# Fitting a nanobody to the oily helices of a metal-sensitive repressor

Helices lined with leucine, methionine and phenylalanine give a binder plenty of oily surface to bury. When acidic and hydroxyl side chains lie among them, the binder must also avoid stripping those groups of water without offering a partner in return. That was the problem at this site on a metal-sensitive transcriptional repressor from Burkholderiales.

Target sequence: MAAQPERTGSLNAGGAVHAAAPGGLDSPDVRHDLLNRLRRAEGQLRGIQGMIERGEDCGKVAQQFSAVRRALDNAFVHMTVCLLQQEISAELTESDDALRSRLPLLLGELEQMLARRG

Starting nanobody (VHH): DVQLVESGGGLVQPGGSLRLSCAASGFTSSIKLMGWFRQAPGKEREFIGTIMPSVGMTFYAVSEKGRFTISRDNSKNTLYLQMNSLRPEDTAVYYCAALSVRSRSANLYWGQGTLVTVSS

A model of the two together, with the target as the first chain:
Amino acid sequence: MAAQPERTGSLNAGGAVHAAAPGGLDSPDVRHDLLNRLRRAEGQLRGIQGMIERGEDCGKVAQQFSAVRRALDNAFVHMTVCLLQQEISAELTESDDALRSRLPLLLGELEQMLARRG
Amino acid sequence: DVQLVESGGGLVQPGGSLRLSCAASGFTSSIKLMGWFRQAPGKEREFIGTIMPSVGMTFYAVSEKGRFTISRDNSKNTLYLQMNSLRPEDTAVYYCAALSVRSRSANLYWGQGTLVTVSS
Repeated sequence: MAAQPERTGSLNAGGAVHAAAPGGLDSPDVRHDLLNRLRRAEGQLRGIQGMIERGEDCGKVAQQFSAVRRALDNAFVHMTVCLLQQEISAELTESDDALRSRLPLLLGELEQMLARRG
Repeated sequence: DVQLVESGGGLVQPGGSLRLSCAASGFTSSIKLMGWFRQAPGKEREFIGTIMPSVGMTFYAVSEKGRFTISRDNSKNTLYLQMNSLRPEDTAVYYCAALSVRSRSANLYWGQGTLVTVSS
């Protein structure tokens, strides 16, 4: 049993935690997207286990392995962008309105560049 | 604000190696992400890999895994791309890029590019 997790409800107000949690994701949408990508990869891994148990062809199993690896690479790109957004946001002040409004678009374009394959 | 100058490109035989350099100057402390891209004639620009200077975390495109290595010399503000086992399909203009956040703006800066030709 891990060290007992602290109940954080009273010390970490849910709204404040979502808006400013240290080291956490800033956007519920970004957090939700990352979790969905991980859940999809988890399901794909479970499917591979079933294929192996059924004695499916090695080529078909290898194909599914490749798909999971790609899904995890894309999730890692998404997390890299999330970390970058966190680092940039920590440096923003109240006077950075123009950058604050452009940042999601710029980071979205960057994510597409990092995920692009030749 | 930030200037990037690539060097080290040239003609190399298949199977050969090259080391590209990207010298950054100007407000280099504002750089949050650096990376390498390439563009072959008639193709879209292709991601190779990035490094996040603050933590040293690297990420590579799957197609380049194992042949290319990105590294950075923080004291010289220089990004490197070591390319091994080169193939004719690696022929392209290689670009250095840096995301910089300064003076209430975030900008993606590109170098001029350095040509790599892989031919027998």

All structures and outcomes here came from computational prediction, and none was measured. Residues are numbered sequentially along each chain, not by an antibody scheme. Every replacement was made in the binder and judged against the current lead, the best design up to that point.

## 1. Positions 32 and 54

Glutamate in place of Lys32, with arginine in place of Ser54, ranked worse than the start. Lys32 in CDR1 had formed a salt bridge with target Glu91, and Ser54 in CDR2 a hydrogen bond with target Glu87. The variant could not be placed reliably. Repulsion from Glu91 was plausible, but neither replacement was tested alone.

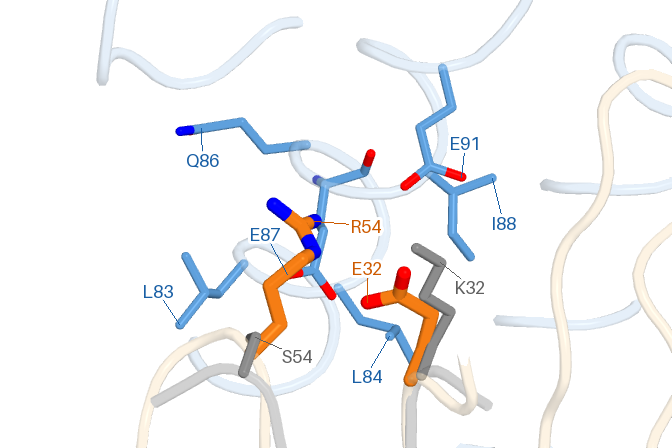
Glu32 and Arg54 overlaid on the earlier pose near target Glu87 and Glu91, with old side chains gray, new ones orange and target residues blue. The close-ups each come from a single predicted structure, whose polar contacts are dashed; the text follows the consensus of the predictions, so the two can differ.

## 2. Position 106

Leucine in place of Ala106 was predicted to be harmless but brought no gain, so it was not kept. This CDR3 alanine had only grazed target Leu99 and Leu106. The larger side chain rested against the latter, and the binder shifted.

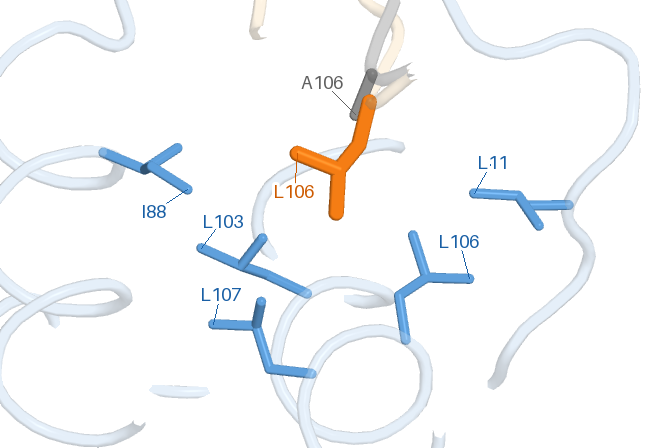
Leucine in place of Ala106 near target Ile88, Leu103 and Leu106, with the old binder overlaid on the new pose.

## 3. Positions 58 and 59

With glutamine in place of Thr58 and asparagine in place of Phe59, the modelled interface improved, and both CDR2 replacements entered the current lead. Position 58 only brushed target Phe76, before and after. Phe59 had covered target Asp73, Phe76 and Val77; Asn59 kept the last two and hydrogen-bonded to target Thr80, while binder Met52 left target Glu87. Pairing an amide with that hydroxyl may have helped, though this trial could not divide the credit.

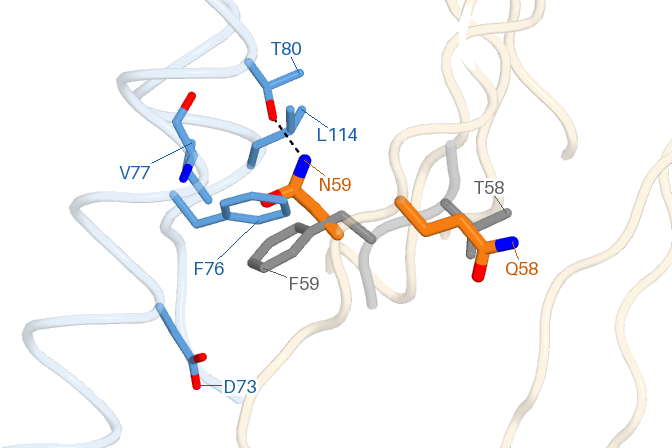
Gln58 and Asn59 in place of threonine and phenylalanine, near target Phe76, Val77 and Thr80.

## 4. Positions 52 and 59

Leucine in place of Met52, with phenylalanine in place of Asn59, ranked far worse. Met52 in CDR2 had lain across target Thr80, Leu83 and Leu84, so both replacements altered partners of Thr80. No dependable pose emerged to show what the new side chains did.

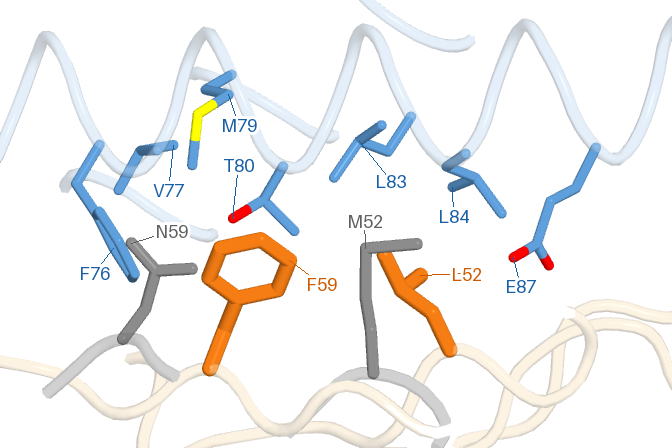
The Leu52 and Phe59 replacements with target Phe76, Thr80, Leu83 and Leu84.

## 5. Position 108

Histidine in place of Leu108 was predicted to destabilize the complex. The CDR3 leucine had skimmed target Met113, whereas histidine found no consistent partner. The binder moved, losing its Glu44 salt bridge to target Arg116 and its packing against target Val77 and Asp73, so the cost may have been indirect.

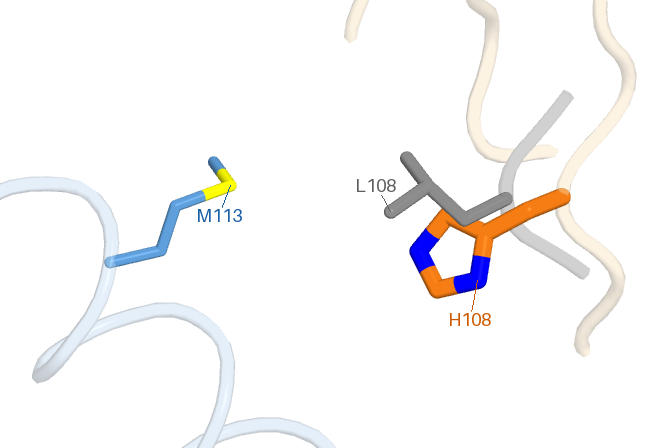
Histidine in place of Leu108 beside target Met113.

## 6. Position 106

Leucine in place of Ala106, now alongside Gln58 and Asn59, ranked better and was carried forward. This time it nestled against target Ile88 and Leu99. The pose shifted, adding packing from binder Lys32 and Val101 to target Glu91 and from binder Val55 to target Leu83. The contacts with target Arg116, Val77 and Asp73 vanished here too, so they were apparently dispensable. The contrast with trial 2 suggested that the CDR2 sequence influenced where this leucine could settle.

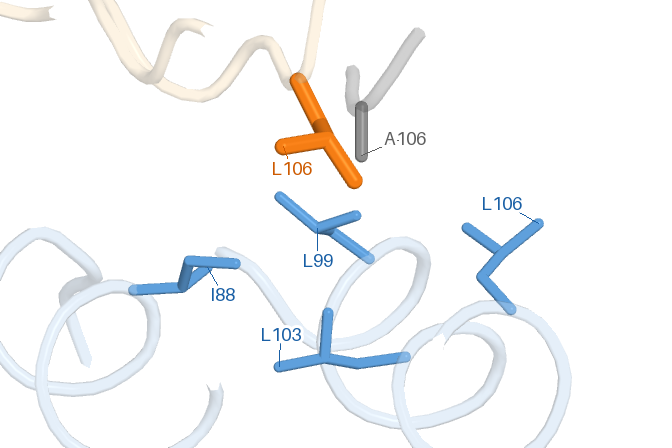
Leucine in place of Ala106 near target Ile88, Leu99 and Leu103.

## 7. Position 58

Methionine in place of Gln58 gave a poorer predicted binder. Both side chains made only glancing contact with target Phe76, so the contacts did not explain the result.

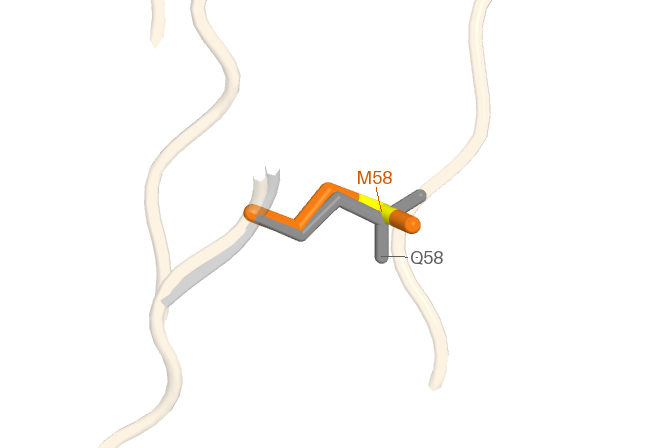
Methionine in place of Gln58, with the old binder overlaid on the new pose and no target residue near enough to draw.

## 8. Position 59

Phenylalanine in place of Asn59 was predicted to be very harmful. Asparagine had touched target Phe76 and Leu114 while hydrogen-bonding to Thr80. The ring lay against target Asp73, Phe76 and Val77 but could not form that bond, and binder Met52 traded Thr80 for target Glu87. This single reversal pointed to Asn59 as an important part of the gain in trial 3.

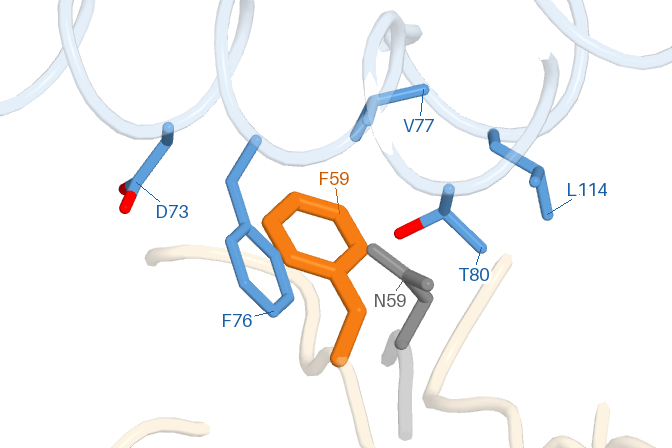
Phenylalanine in place of Asn59 near target Asp73, Phe76, Val77 and Thr80.

## 9. Position 52

With valine in place of Met52, the modelled interface deteriorated. Valine kept target Leu83 and Leu84 but lost Thr80, probably because its short, branched side chain lacked methionine's reach.

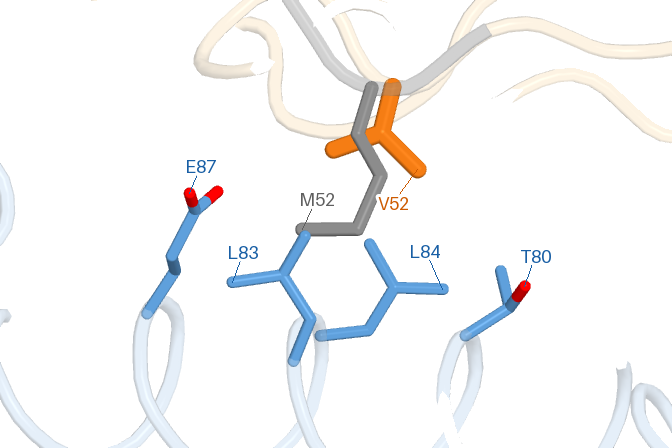
Valine in place of Met52 beside target Thr80, Leu83 and Leu84.

## 10. Positions 32 and 50

Tyrosine in place of Lys32, with lysine in place of Thr50, ranked worse. Tyrosine spread over target Glu87, Ile88 and Glu91, exchanging the Glu91 salt bridge for a hydrogen bond. Position 50 in CDR2 went from grazing target Leu114 to pressing on Thr80. The binder shifted, gaining some contacts but losing others, including that of its Leu33 with target Leu110. Either the lost charge pair or a lysine near oily surface could have been responsible.

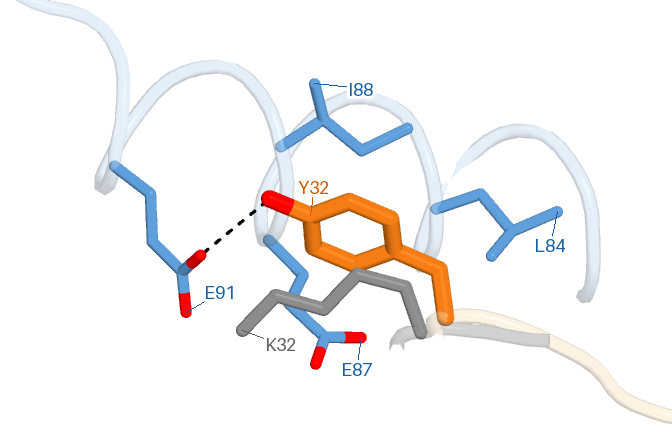
Tyrosine in place of Lys32 near target Glu87, Ile88 and Glu91.

## 11. Position 52

Leucine in place of Met52 was predicted to be harmful. Like valine, it held target Leu83 and Leu84 and missed Thr80. Since leucine is about as large and oily as methionine, the unbranched, flexible shape seemed to matter.

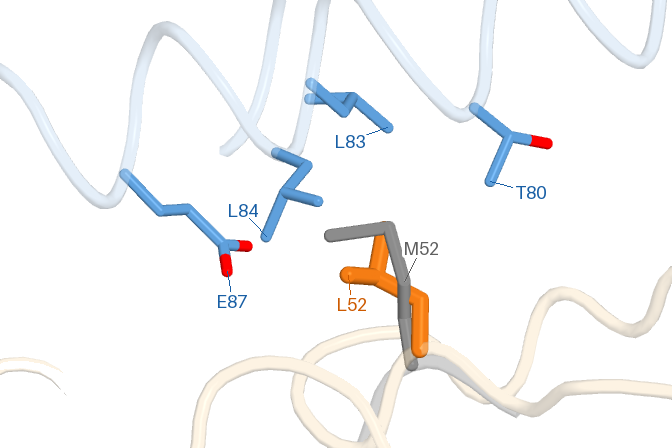
Leucine in place of Met52 beside target Thr80, Leu83 and Leu84.

## 12. Position 57

Threonine in place of Met57 made a poorer predicted binder. This CDR2 methionine had spanned target Phe76, Met79 and Thr80, about one helical turn. The shorter, more polar threonine reached only Phe76, presumably burying less oily surface.

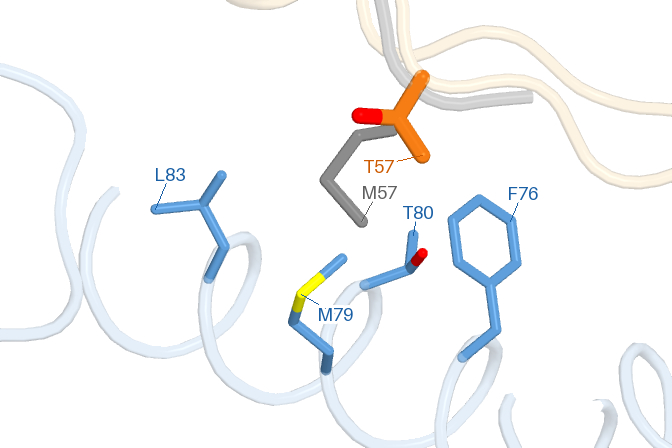
Threonine in place of Met57 near target Phe76, Met79 and Thr80.

## 13. Positions 52 and 57

Leucines in place of both Met52 and Met57 were predicted to destabilize the complex. Here Leu52 retained target Thr80, Leu83 and Leu84, while Leu57 kept target Phe76 and Met79 but lost Thr80. Leucine at 52 could therefore reach Thr80, suggesting a problem of fit beyond length. The share due to Leu57 remained unknown.

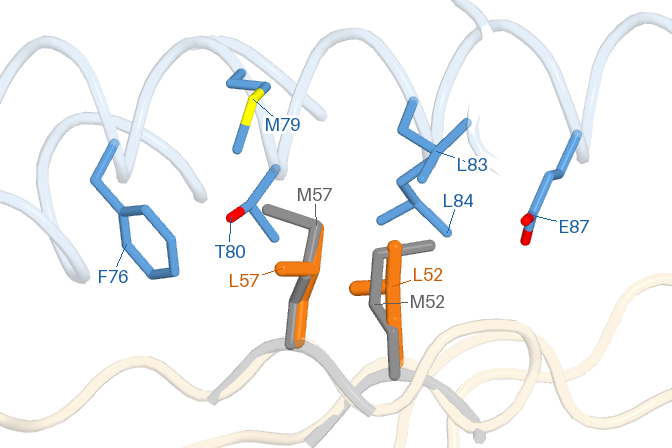
Leucines in place of Met52 and Met57 along target Phe76, Met79, Thr80 and Leu83.

## 14. Positions 57 and 59

Valine in place of Met57, with phenylalanine in place of Asn59, ranked far worse. Valine lost target Met79. Phenylalanine touched target Phe76, Val77, Thr80 and Leu114, but without the hydrogen bond. Binder Leu33, Phe37 and Met52 also parted from target Leu110, Met113 and Thr80, respectively. Phe59 alone had already been very costly, leaving valine's role unclear.

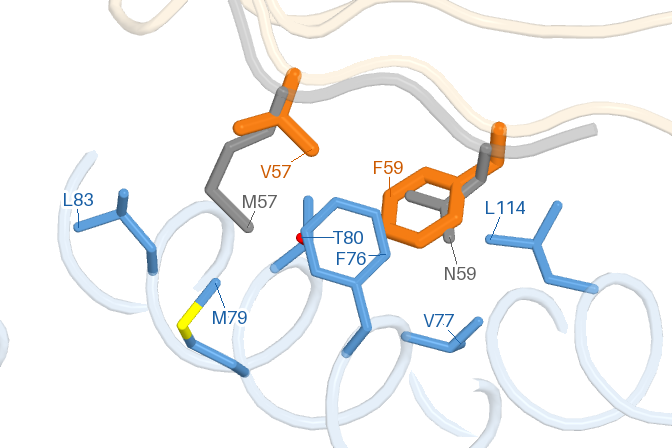
The Val57 and Phe59 replacements near target Phe76, Met79, Thr80 and Leu114.

## 15. Position 59

With leucine in place of Asn59, the modelled interface deteriorated sharply. Leucine kept target Phe76 and Leu114 and added Val77, but the pose shifted, and target Thr80 lost both the hydrogen bond and its contact with binder Met52. Because leucine resembles asparagine in shape, the missing amide was a likelier common cause than aromatic bulk.

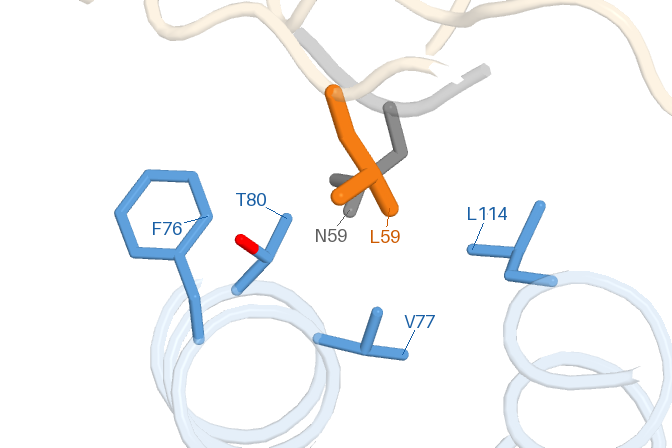
Leucine in place of Asn59 near target Phe76, Val77, Thr80 and Leu114.

## 16. Positions 57 and 106

Tyrosine in place of Met57, with tryptophan in place of the binder's Leu106, gave a far poorer predicted binder. Tyrosine exchanged target Phe76 for Leu83, and tryptophan left target Ile88 and Leu99 for target Leu106. The binder moved, and its Met52 lost target Thr80. Either ring may have been too bulky, and a new salt bridge from binder Lys32 to target Glu87 did not compensate.

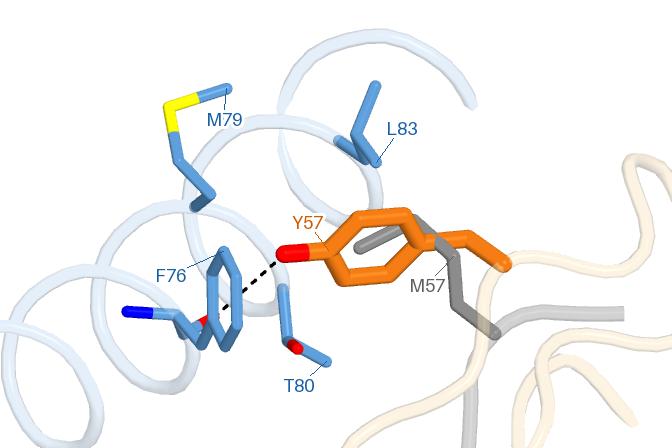
Tyrosine in place of Met57 beside target Phe76, Met79, Thr80 and Leu83.

## 17. Position 104

Glycine in place of Arg104 was predicted to stabilize the complex and joined the current lead. The CDR3 arginine had made a hydrogen bond to target Ser95 and a salt bridge with Asp96, whereas glycine merely skimmed target Leu92, Asp96 and Leu99. The contacts did not explain the gain. Exposed salt bridges often contribute little, and glycine may have let the loop relax.

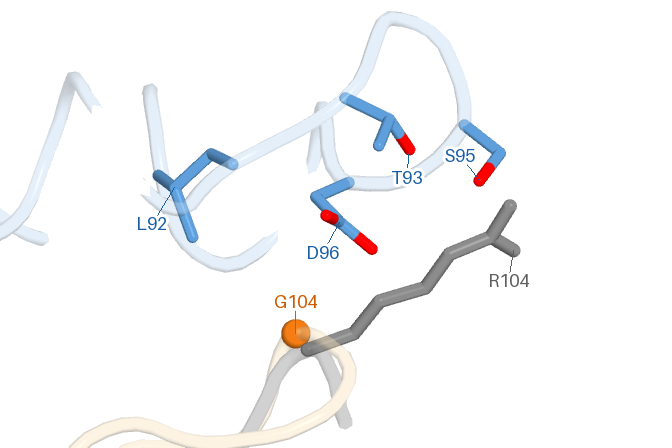
Glycine in place of Arg104 near target Leu92, Ser95 and Asp96.

## 18. Position 59

Phenylalanine in place of Asn59, now with Gly104 present, again ranked far worse. As in trial 8, the ring covered target Asp73, Phe76 and Val77, while target Thr80 lost its hydrogen bond and its packing with binder Met52. The preference for asparagine had survived the CDR3 change.

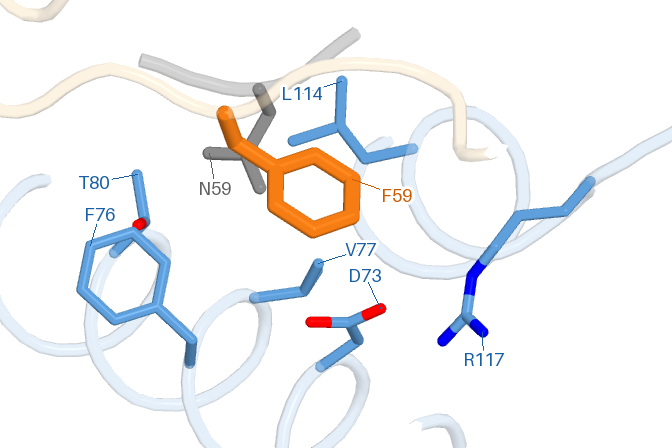
Phenylalanine in place of Asn59 with target Asp73, Phe76, Val77 and Thr80.

## 19. Position 33

Glutamine in place of Leu33 was predicted to destabilize the complex greatly. The CDR1 leucine had bridged target Leu84 and Leu110, and glutamine kept only Leu84. The shifted pose gained a salt bridge from binder Lys65 to target Asp73, but setting an amide against oily surface probably cost much more.

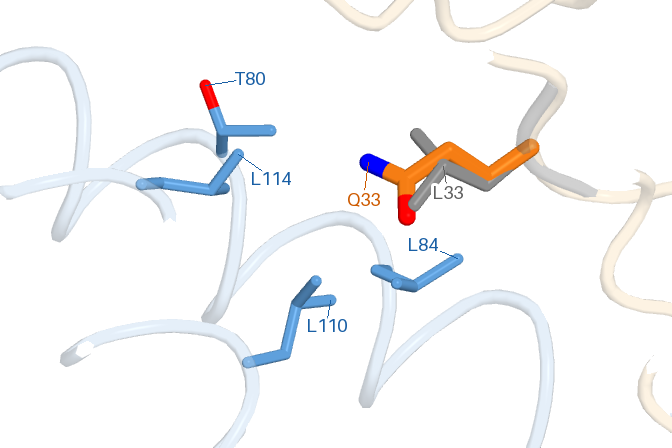
Glutamine in place of Leu33 near target Leu84 and Leu110, with the old binder overlaid on the new pose.

## What this target wants from a binder

The best design came from trial 17. It carried Gln58, Asn59, Gly104 and Leu106, ranked far better than the start and had a confidently predicted interface.

Final sequence: DVQLVESGGGLVQPGGSLRLSCAASGFTSSIKLMGWFRQAPGKEREFIGTIMPSVGMQNYAVSEKGRFTISRDNSKNTLYLQMNSLRPEDTAVYYCAALSVRSGSLNLYWGQGTLVTVSS

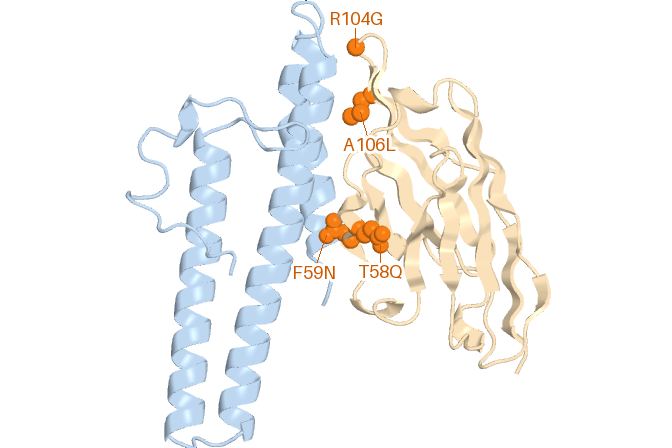
The final complex, with the target pale blue, the binder pale orange and side chains that differ from the start as orange spheres.

The predictions favored an oily binding face with a well-placed amide. Binder Asn59 hydrogen-bonded to target Thr80, while flexible methionines at 52 and 57 covered the surrounding helix. Binder Leu33 bridged target Leu84 and Leu110, and the untested framework residues Phe37 and Phe47 met target Met113. Binder Lys32 and Ser54 supplied polar partners for target Glu91 and Glu87, though neither was varied alone. In CDR3, the predictions preferred glycine at 104, leucine at 108 and, once Gln58 and Asn59 were present, leucine at 106.

The replacements most clearly disfavored were oily side chains at 59, polar glutamine at 33 and large rings at 57 and 106 together. Branched substitutes for the methionines also ranked worse. At this site, the predictions rewarded matching each side chain to its local chemistry more than simply adding contacts.